# Fitting a helical minibinder to a cysteine methyltransferase

How does a small protein grip a surface crowded with arginines? On this cysteine methyltransferase from Actinomycetes, long, positively charged side chains sit among glycines and alanines that leave the backbone accessible. A binder has to accommodate both kinds of surface.

Target sequence: MPGATEPMDETEIDEYADAVLSAVEAVPVGRVSSYGAIAAQVGRALGRGGPRQVARVMRAYGAAVPWYRIARADGTLAPEVASRQAELLATEGVPVRNGRVPRSFRL

The starting binder has 91 residues, with two long helices joined by a loop: SKKEKIERKFEADLKEMELDLKDLKEFLRRVIERLQQVIEKLPNNPENAEELEKEIEDLKEEIEEIKKQIANVEEQIRRLIEEYKRKIKAQ

Modelled complex:
Amino acid sequence: MPGATEPMDETEIDEYADAVLSAVEAVPVGRVSSYGAIAAQVGRALGRGGPRQVARVMRAYGAAVPWYRIARADGTLAPEVASRQAELLATEGVPVRNGRVPRSFRL
Amino acid sequence: SKKEKIERKFEADLKEMELDLKDLKEFLRRVIERLQQVIEKLPNNPENAEELEKEIEDLKEEIEEIKKQIANVEEQIRRLIEEYKRKIKAQ
């Protein structure tokens, strides 16, 4: 089944969502940022925006960007994706130790 | 009504950002607790002192980053409130 049943309508993606996805795309291979760092980096073009709003954009639109390079502020992984995220990080040489990305890999 | 939609969106956005602050403050608490634990280990582990001192510096940097994220969310809350006031006044 092609991905046409619910294509992302680019005219419906607001400016904030585009900025978040661009910021995530820019996180280098082998490095990890955080939801709050992404939020601060992009501002909040709409006068509001924090880690949860970034996470919401990522859940809605993040499949095509390196979403797995984004962790919580203390380096822990969101529980609902932690196993898959750790696998993807491992392919880039980023370990997850005791549920946490070591500080040396974090931006 | 249009006014009610504006008020409901504001309330939802504010609640979300207050949860952001709660989460960040809990993350901060955990990292500070970890820092205290590593500092307490240092005198009794001279053979690992360089590694422990590096971890202490890393944790201090992490604390400062989380504090910056808290400040950013606090600023976004201020902006949200000011935007809401302008929108309501225009109704």
């Amino acid at each position: 089944m092609p991905g046409a049943t619910e294509p992302m309508d680019e005219t419906e993606i607001d400016e904030y969502a585009d900025a978040v996805l661009s910021a995530v795309e820019a996180v280098p291979v082998g490095r990890v940022s955080s939801y709050g760092a992404i939020a601060a980096q992009v501002g909040r073009a709409l006068g509001r925006g924090g880690p949860r709003q970034v996470a919401r954009v990522m859940r809605a639109y993040g499949a095509a960007v390196p979403w797995y390079r984004i962790a919580r502020a203390d380096g822990t992984l969101a529980p609902e994706v932690a196993s898959r995220q750790a696998e993807l990080l491992a392919t880039e040489g980023v370990p997850v130790r005791n549920g946490r990305v070591p500080r040396s890999f974090r931006l | 009504s249009k006014k009610e939609k504006i008020e409901r969106k504001f309330e939802a956005d504010l609640k979300e950002m207050e949860l952001d602050l709660k989460d960040l403050k809990e993350f901060l608490r955990r990292v500070i607790e970890r820092l205290q634990q590593v500092i307490e280990k240092l005198p009794n582990n001279p053979e690992n002192a360089e590694e422990l001192e590096k971890e202490i510096e890393d944790l201090k940097e992490e604390i400062e980053e989380i504090k910056k994220q808290i400040a950013n969310v606090e600023e976004q809350i201020r902006r949200l409130i000011e935007e809401y006031k302008r929108k309501i006044k225009a109704q």

Every structure and outcome here is computed rather than measured. Each design in this ranked series is built on the running best, initially the starting binder, and compared with it. Mutations always refer to the binder.

## The second helix

Problem: What does E65N, replacing an acid with a shorter, neutral amide, do in the second helix?

Solution: The predicted effect is strongly negative. E65 only grazes target A37, yet the mutant has no reliable placement. That contact cannot explain the loss, though attraction to the target's arginines may matter from a distance.

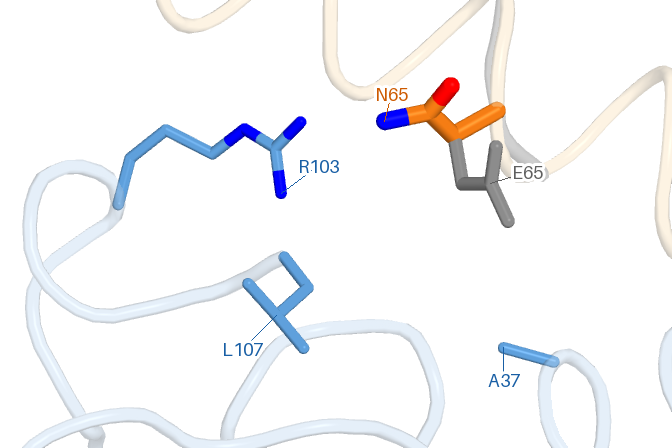
E65N is overlaid on the earlier pose near target A37 and R103, with the old side chain gray, the new one orange and target residues blue. Each close-up shows one of several predicted models, with close polar atoms joined by dashes; the description keeps to bonds found in a majority of the models.

Problem: One turn along, how does Q69Y fare?

Solution: This design is expected to be a much weaker binder. Q69 hydrogen-bonds to target S34 and rests against target G36, whereas tyrosine yields no convincing complex. The ring is probably too bulky here.

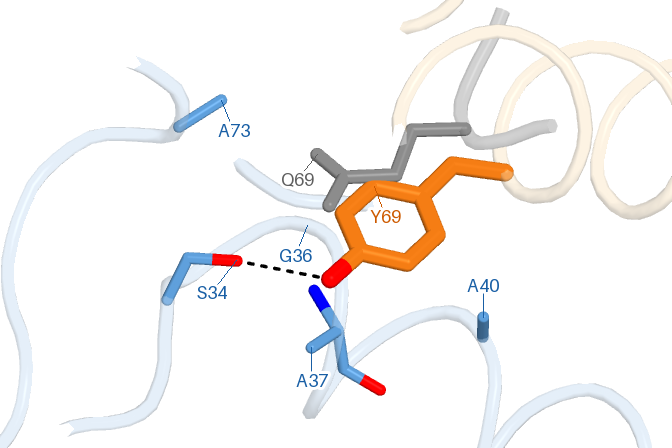
Q69Y is shown with target S34, G36 and A37.

Problem: E62D shortens a side chain but keeps its charge. What follows?

Solution: The predicted effect is negative. D62 keeps the salt bridges to target R100 and R106 and adds contacts with target R103 and D74, while binder D20 loses its salt bridge to target R52. With more apparently gained than lost, the contacts do not explain the result.

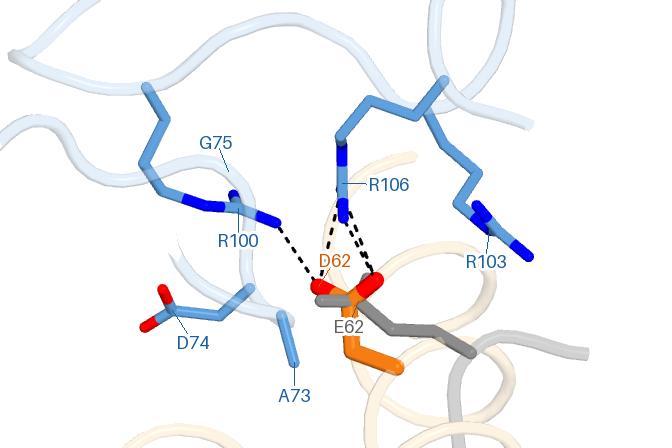
E62D appears among target D74, R100, R103 and R106.

Problem: What happens when D58Y puts a ring earlier in this helix?

Solution: Weaker binding is expected. Either residue leans on target R103, but the binder shifts, losing contacts that include the salt bridge from its E62 to target R100. Accommodating the ring may pull other pairs apart. The starting binder remains the running best.

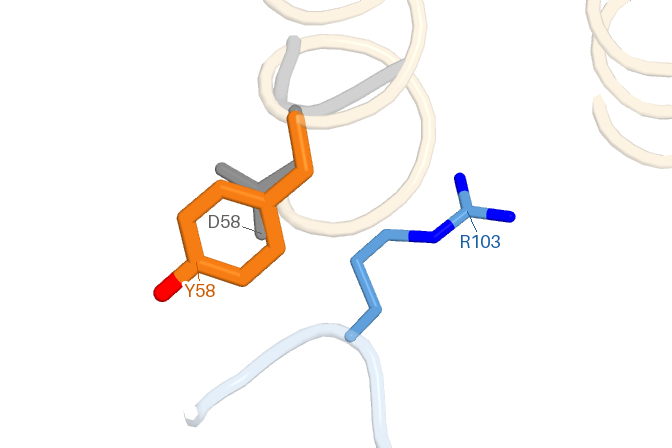
D58Y is shown beside target R103, with the old binder overlaid on the new pose.

## The first helix and the glycine-rich loop

Problem: How does M17Y, in the first helix, compare?

Solution: The predicted effect is positive, and this design becomes the running best. Methionine only brushes target G49, while tyrosine lies against it and hydrogen-bonds to its backbone. Glycine's exposed backbone plausibly suits a flat ring with a polar tip.

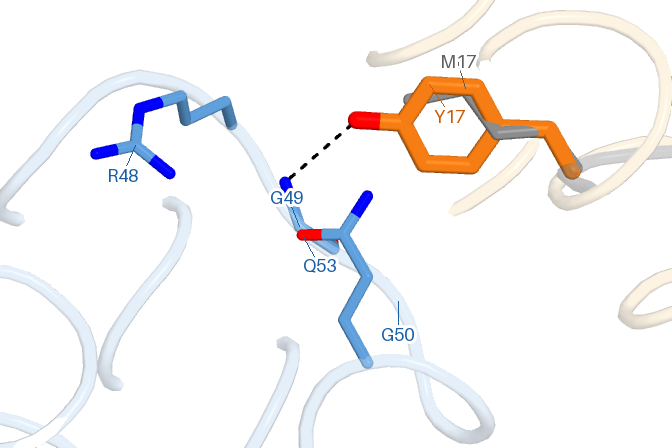
M17Y is shown near target R48, G49 and G50, with the old binder overlaid on the new pose.

Problem: What comes of pairing E16D in the first helix with P46G in the binder's loop?

Solution: Predicted binding is essentially unchanged, and neither mutation is kept. Either acid at position 16 touches target R52 and forms a salt bridge with target R56. Position 46 makes no lasting contact in either form.

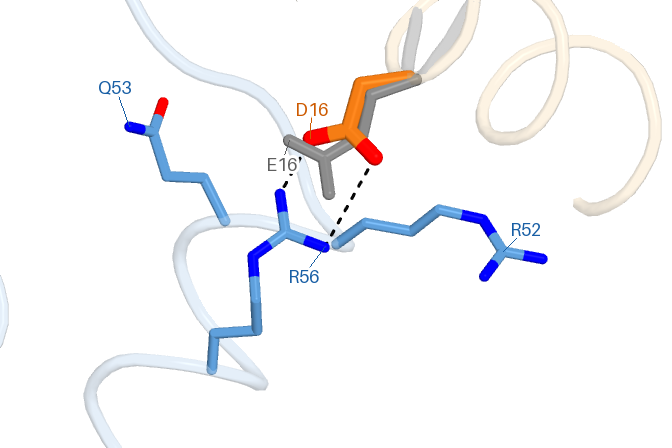
E16D appears with target R52, Q53 and R56.

Problem: What does the branched, neutral side chain of D20T do in the first helix?

Solution: A far weaker binder is expected. D20 nestles against target G50, P51 and R52 and hydrogen-bonds to the R52 backbone; with threonine, no dependable pose emerges. Aspartate probably caps the start of a target helix, where free backbone NH groups welcome a carboxylate.

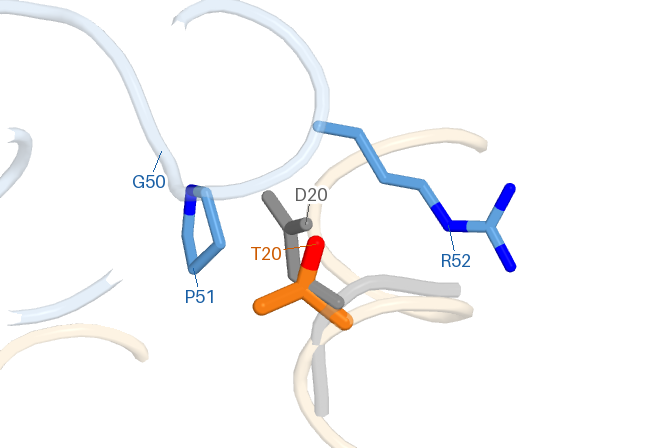
D20T is overlaid on the earlier pose beside target G50, P51 and R52.

## Across both helices

Problem: Back in the second helix, how does the hydrophobic mutation E65M fare?

Solution: Its predicted effect is strongly negative. Glutamate's glancing contact with target A37 gives way to a complex that cannot be modelled with confidence. Since asparagine and methionine both remove the charge, that is the likeliest shared cause.

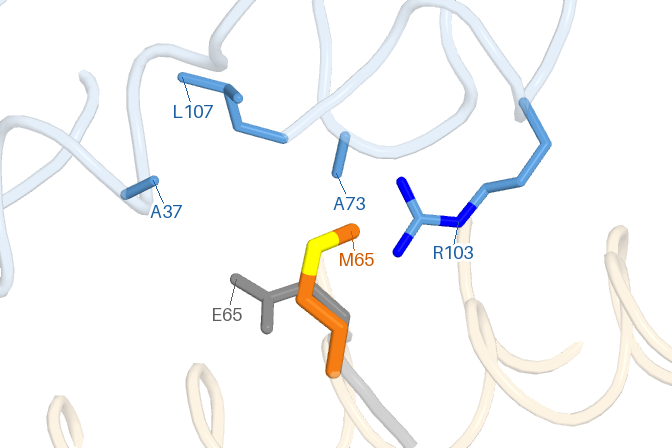
E65M is overlaid on the earlier pose near target A37, A73 and R103.

Problem: What if Y17K puts lysine in the first helix?

Solution: The design is expected to bind more weakly, so Y17 stays. Lysine keeps the hydrogen bond to the backbone of target G49 but loses the packing, suggesting that the ring itself contributes.

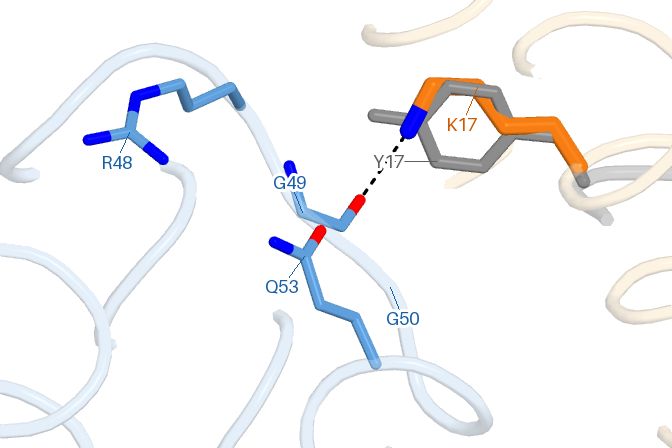
Y17K is shown with target R48, G49 and G50.

Problem: How do F27Y and E62K, one on each helix, act together?

Solution: Predicted binding falls sharply, with no trustworthy pose. Before, F27 lies against target R72, A73 and D74, and E62 pairs with target R100 and R106. Lysine would probably repel those arginines, but neither mutation is tested alone.

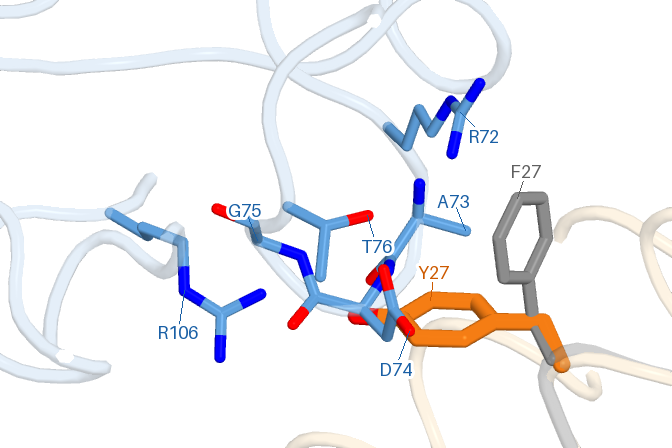
F27Y is overlaid on the earlier pose beside target R72, A73 and D74.

Problem: And L19W in the first helix, combined with E65M?

Solution: This is expected to be a much weaker binder. L19 rests on target R52, whereas the double mutant has no settled placement. E65M alone already does comparable harm, so tryptophan's effect is unknown.

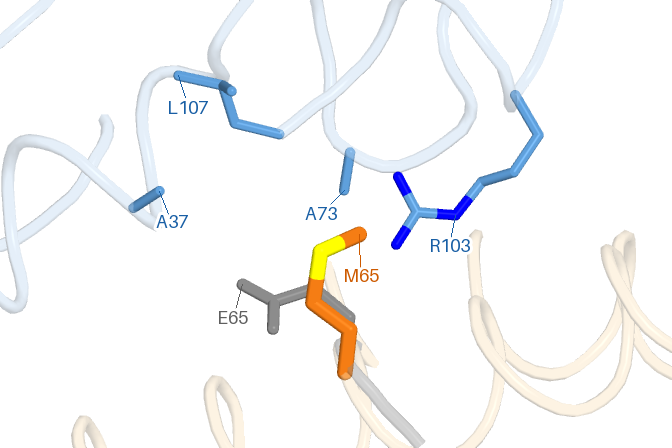
E65M is shown near target A37, A73 and R103, with this variant overlaid on the earlier pose.

## The later turns of the first helix

Problem: F27Q exchanges a ring for an amide. What results?

Solution: A stronger binder is expected, and F27Q joins M17Y in the running best. Glutamine keeps phenylalanine's packing against target R72 and D74 and adds hydrogen bonds to the backbone of target A73 and D74, probably satisfying groups the ring cannot. Salt bridges also rearrange: binder D23 moves from target R52 to R72, and binder E16 pairs with target R52.

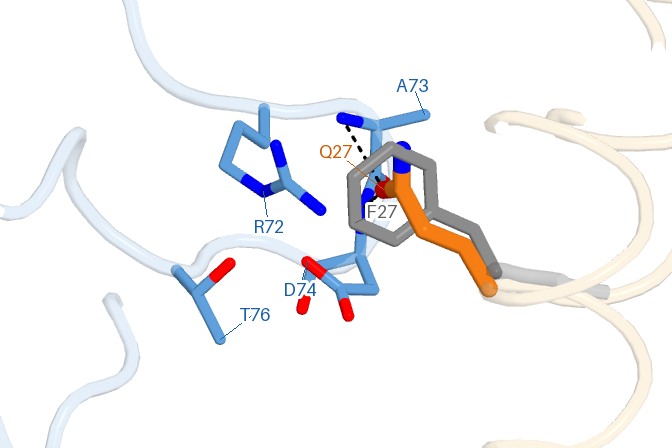
F27Q appears with target R72, A73 and D74.

Problem: What does P43K do at the end of this helix?

Solution: The predicted effect is neutral, and proline stays. Neither residue steadily contacts the target. A salt bridge appears between binder R30 and target D74, without evident benefit.

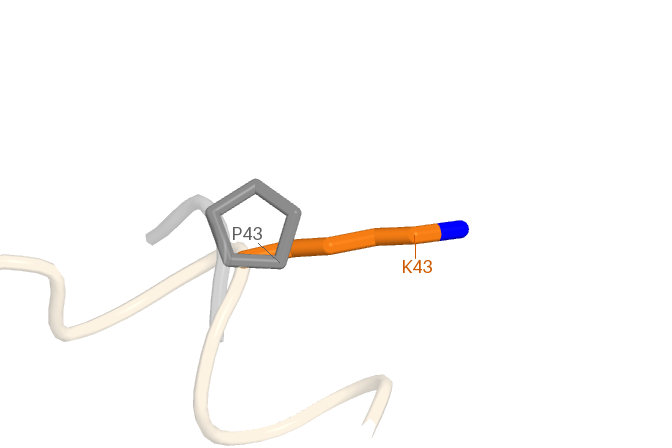
P43K is shown with no target residue near enough to draw.

Problem: How does the design respond when R30G and V31S shrink neighboring side chains?

Solution: The predicted effect is positive, and both enter the running best. Before and after, position 30 has no stable contact and position 31 only skims target D74. Binder E61 gains a salt bridge to target R103, perhaps through a small adjustment in fit, but neither mutation can be credited alone.

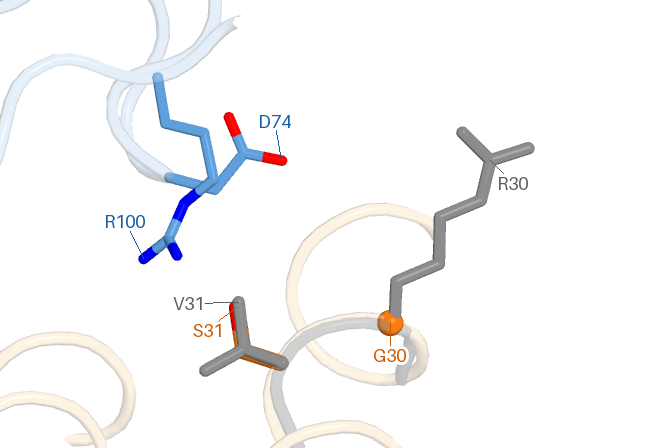
R30G and V31S appear with target D74 and R100.

## Helix ends and the second helix's face

Problem: What about K2Y, at the start of the first helix?

Solution: Expected binding stays about level, so K2 remains. Neither lysine nor tyrosine holds a contact with the target.

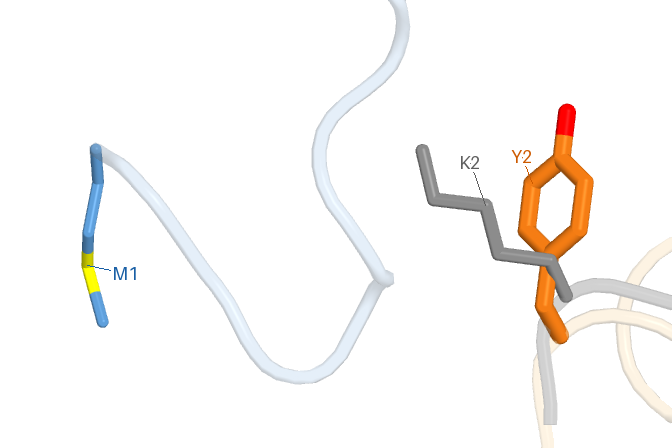
K2Y is shown with target M1.

Problem: K41A and K89A remove a positive charge near the end of each helix. What follows?

Solution: Little change is predicted, and the pair is not kept. Neither position engages the target, as lysine or as alanine.

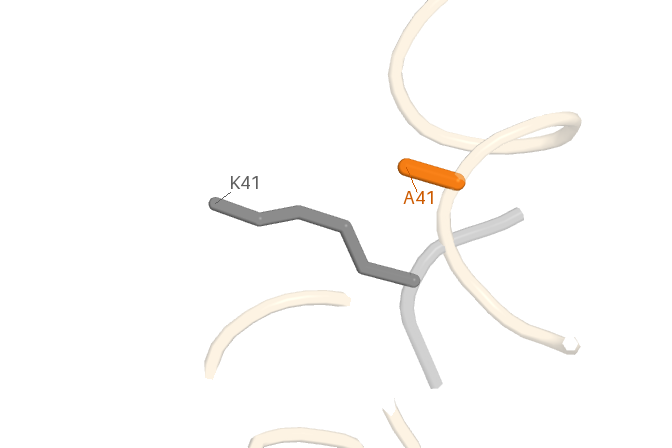
K41A is shown with no target residue within drawing range.

Problem: What happens when I66E and N72K add opposite charges midway along the second helix?

Solution: The predicted effect is strongly negative. I66 sits against target A73 and D74, and N72 against target A40, but the mutant finds no credible pose. Glutamate may repel target D74, or lysine may suit this positive surface poorly; the design cannot separate these causes.

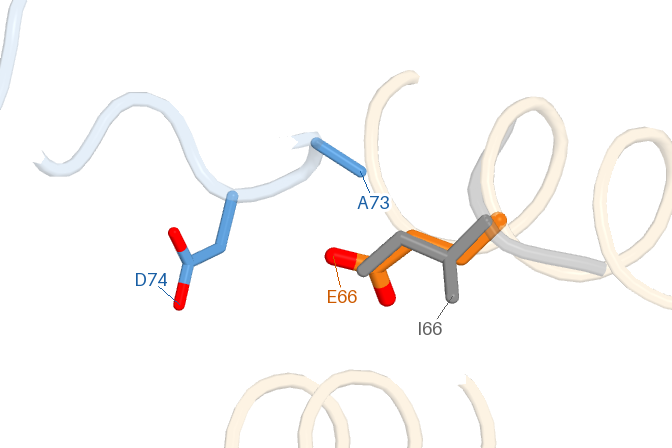
I66E is overlaid on the earlier pose beside target A73 and D74.

## The whole interface

The best design overall carries M17Y, F27Q, R30G and V31S. Its interface is confidently modelled, and it is expected to be a far stronger binder than the start.

Final sequence: SKKEKIERKFEADLKEYELDLKDLKEQLRGSIERLQQVIEKLPNNPENAEELEKEIEDLKEEIEEIKKQIANVEEQIRRLIEEYKRKIKAQ

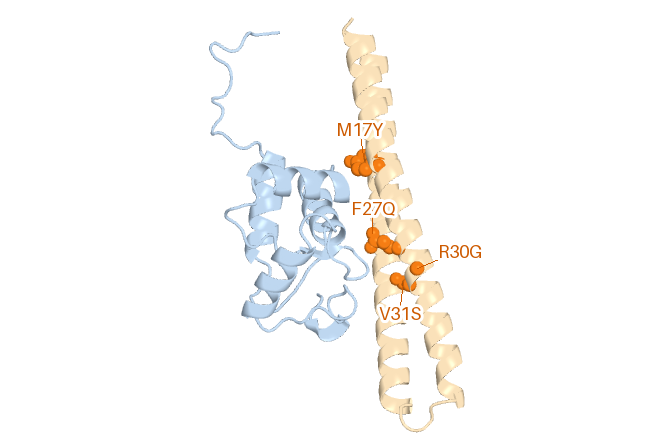
The final complex shows the target in pale blue and the binder in pale orange, with side chains that differ from the start as orange spheres.

The predictions favor a binder that meets arginines with acids. Binder E16 pairs with target R52 and R56, D23 with target R72, E61 with target R103, and E62 with target R100 and R106. Aspartate appears acceptable at position 16, while glutamate is preferred at 62. D58 and E65 are also worth keeping, despite their modest contacts.

They also favor polar side chains fitted to exposed backbone: tyrosine at 17 against target G49, aspartate at 20 against target R52, and glutamine at 27 against target A73 and D74. Binder Q69 adds a hydrogen bond to target S34, binder L19, I66 and N72 supply packing, and small residues at 30 and 31 are favored as a pair.

The predictions argue against removing the acid at 20 or 65, placing tyrosine at 58 or 69, or using lysine at 17. Less certainly, they disfavor a positive charge at 62 and new charges at 66 and 72. The mutations tried at the helix ends and in the binder's loop make little predicted difference.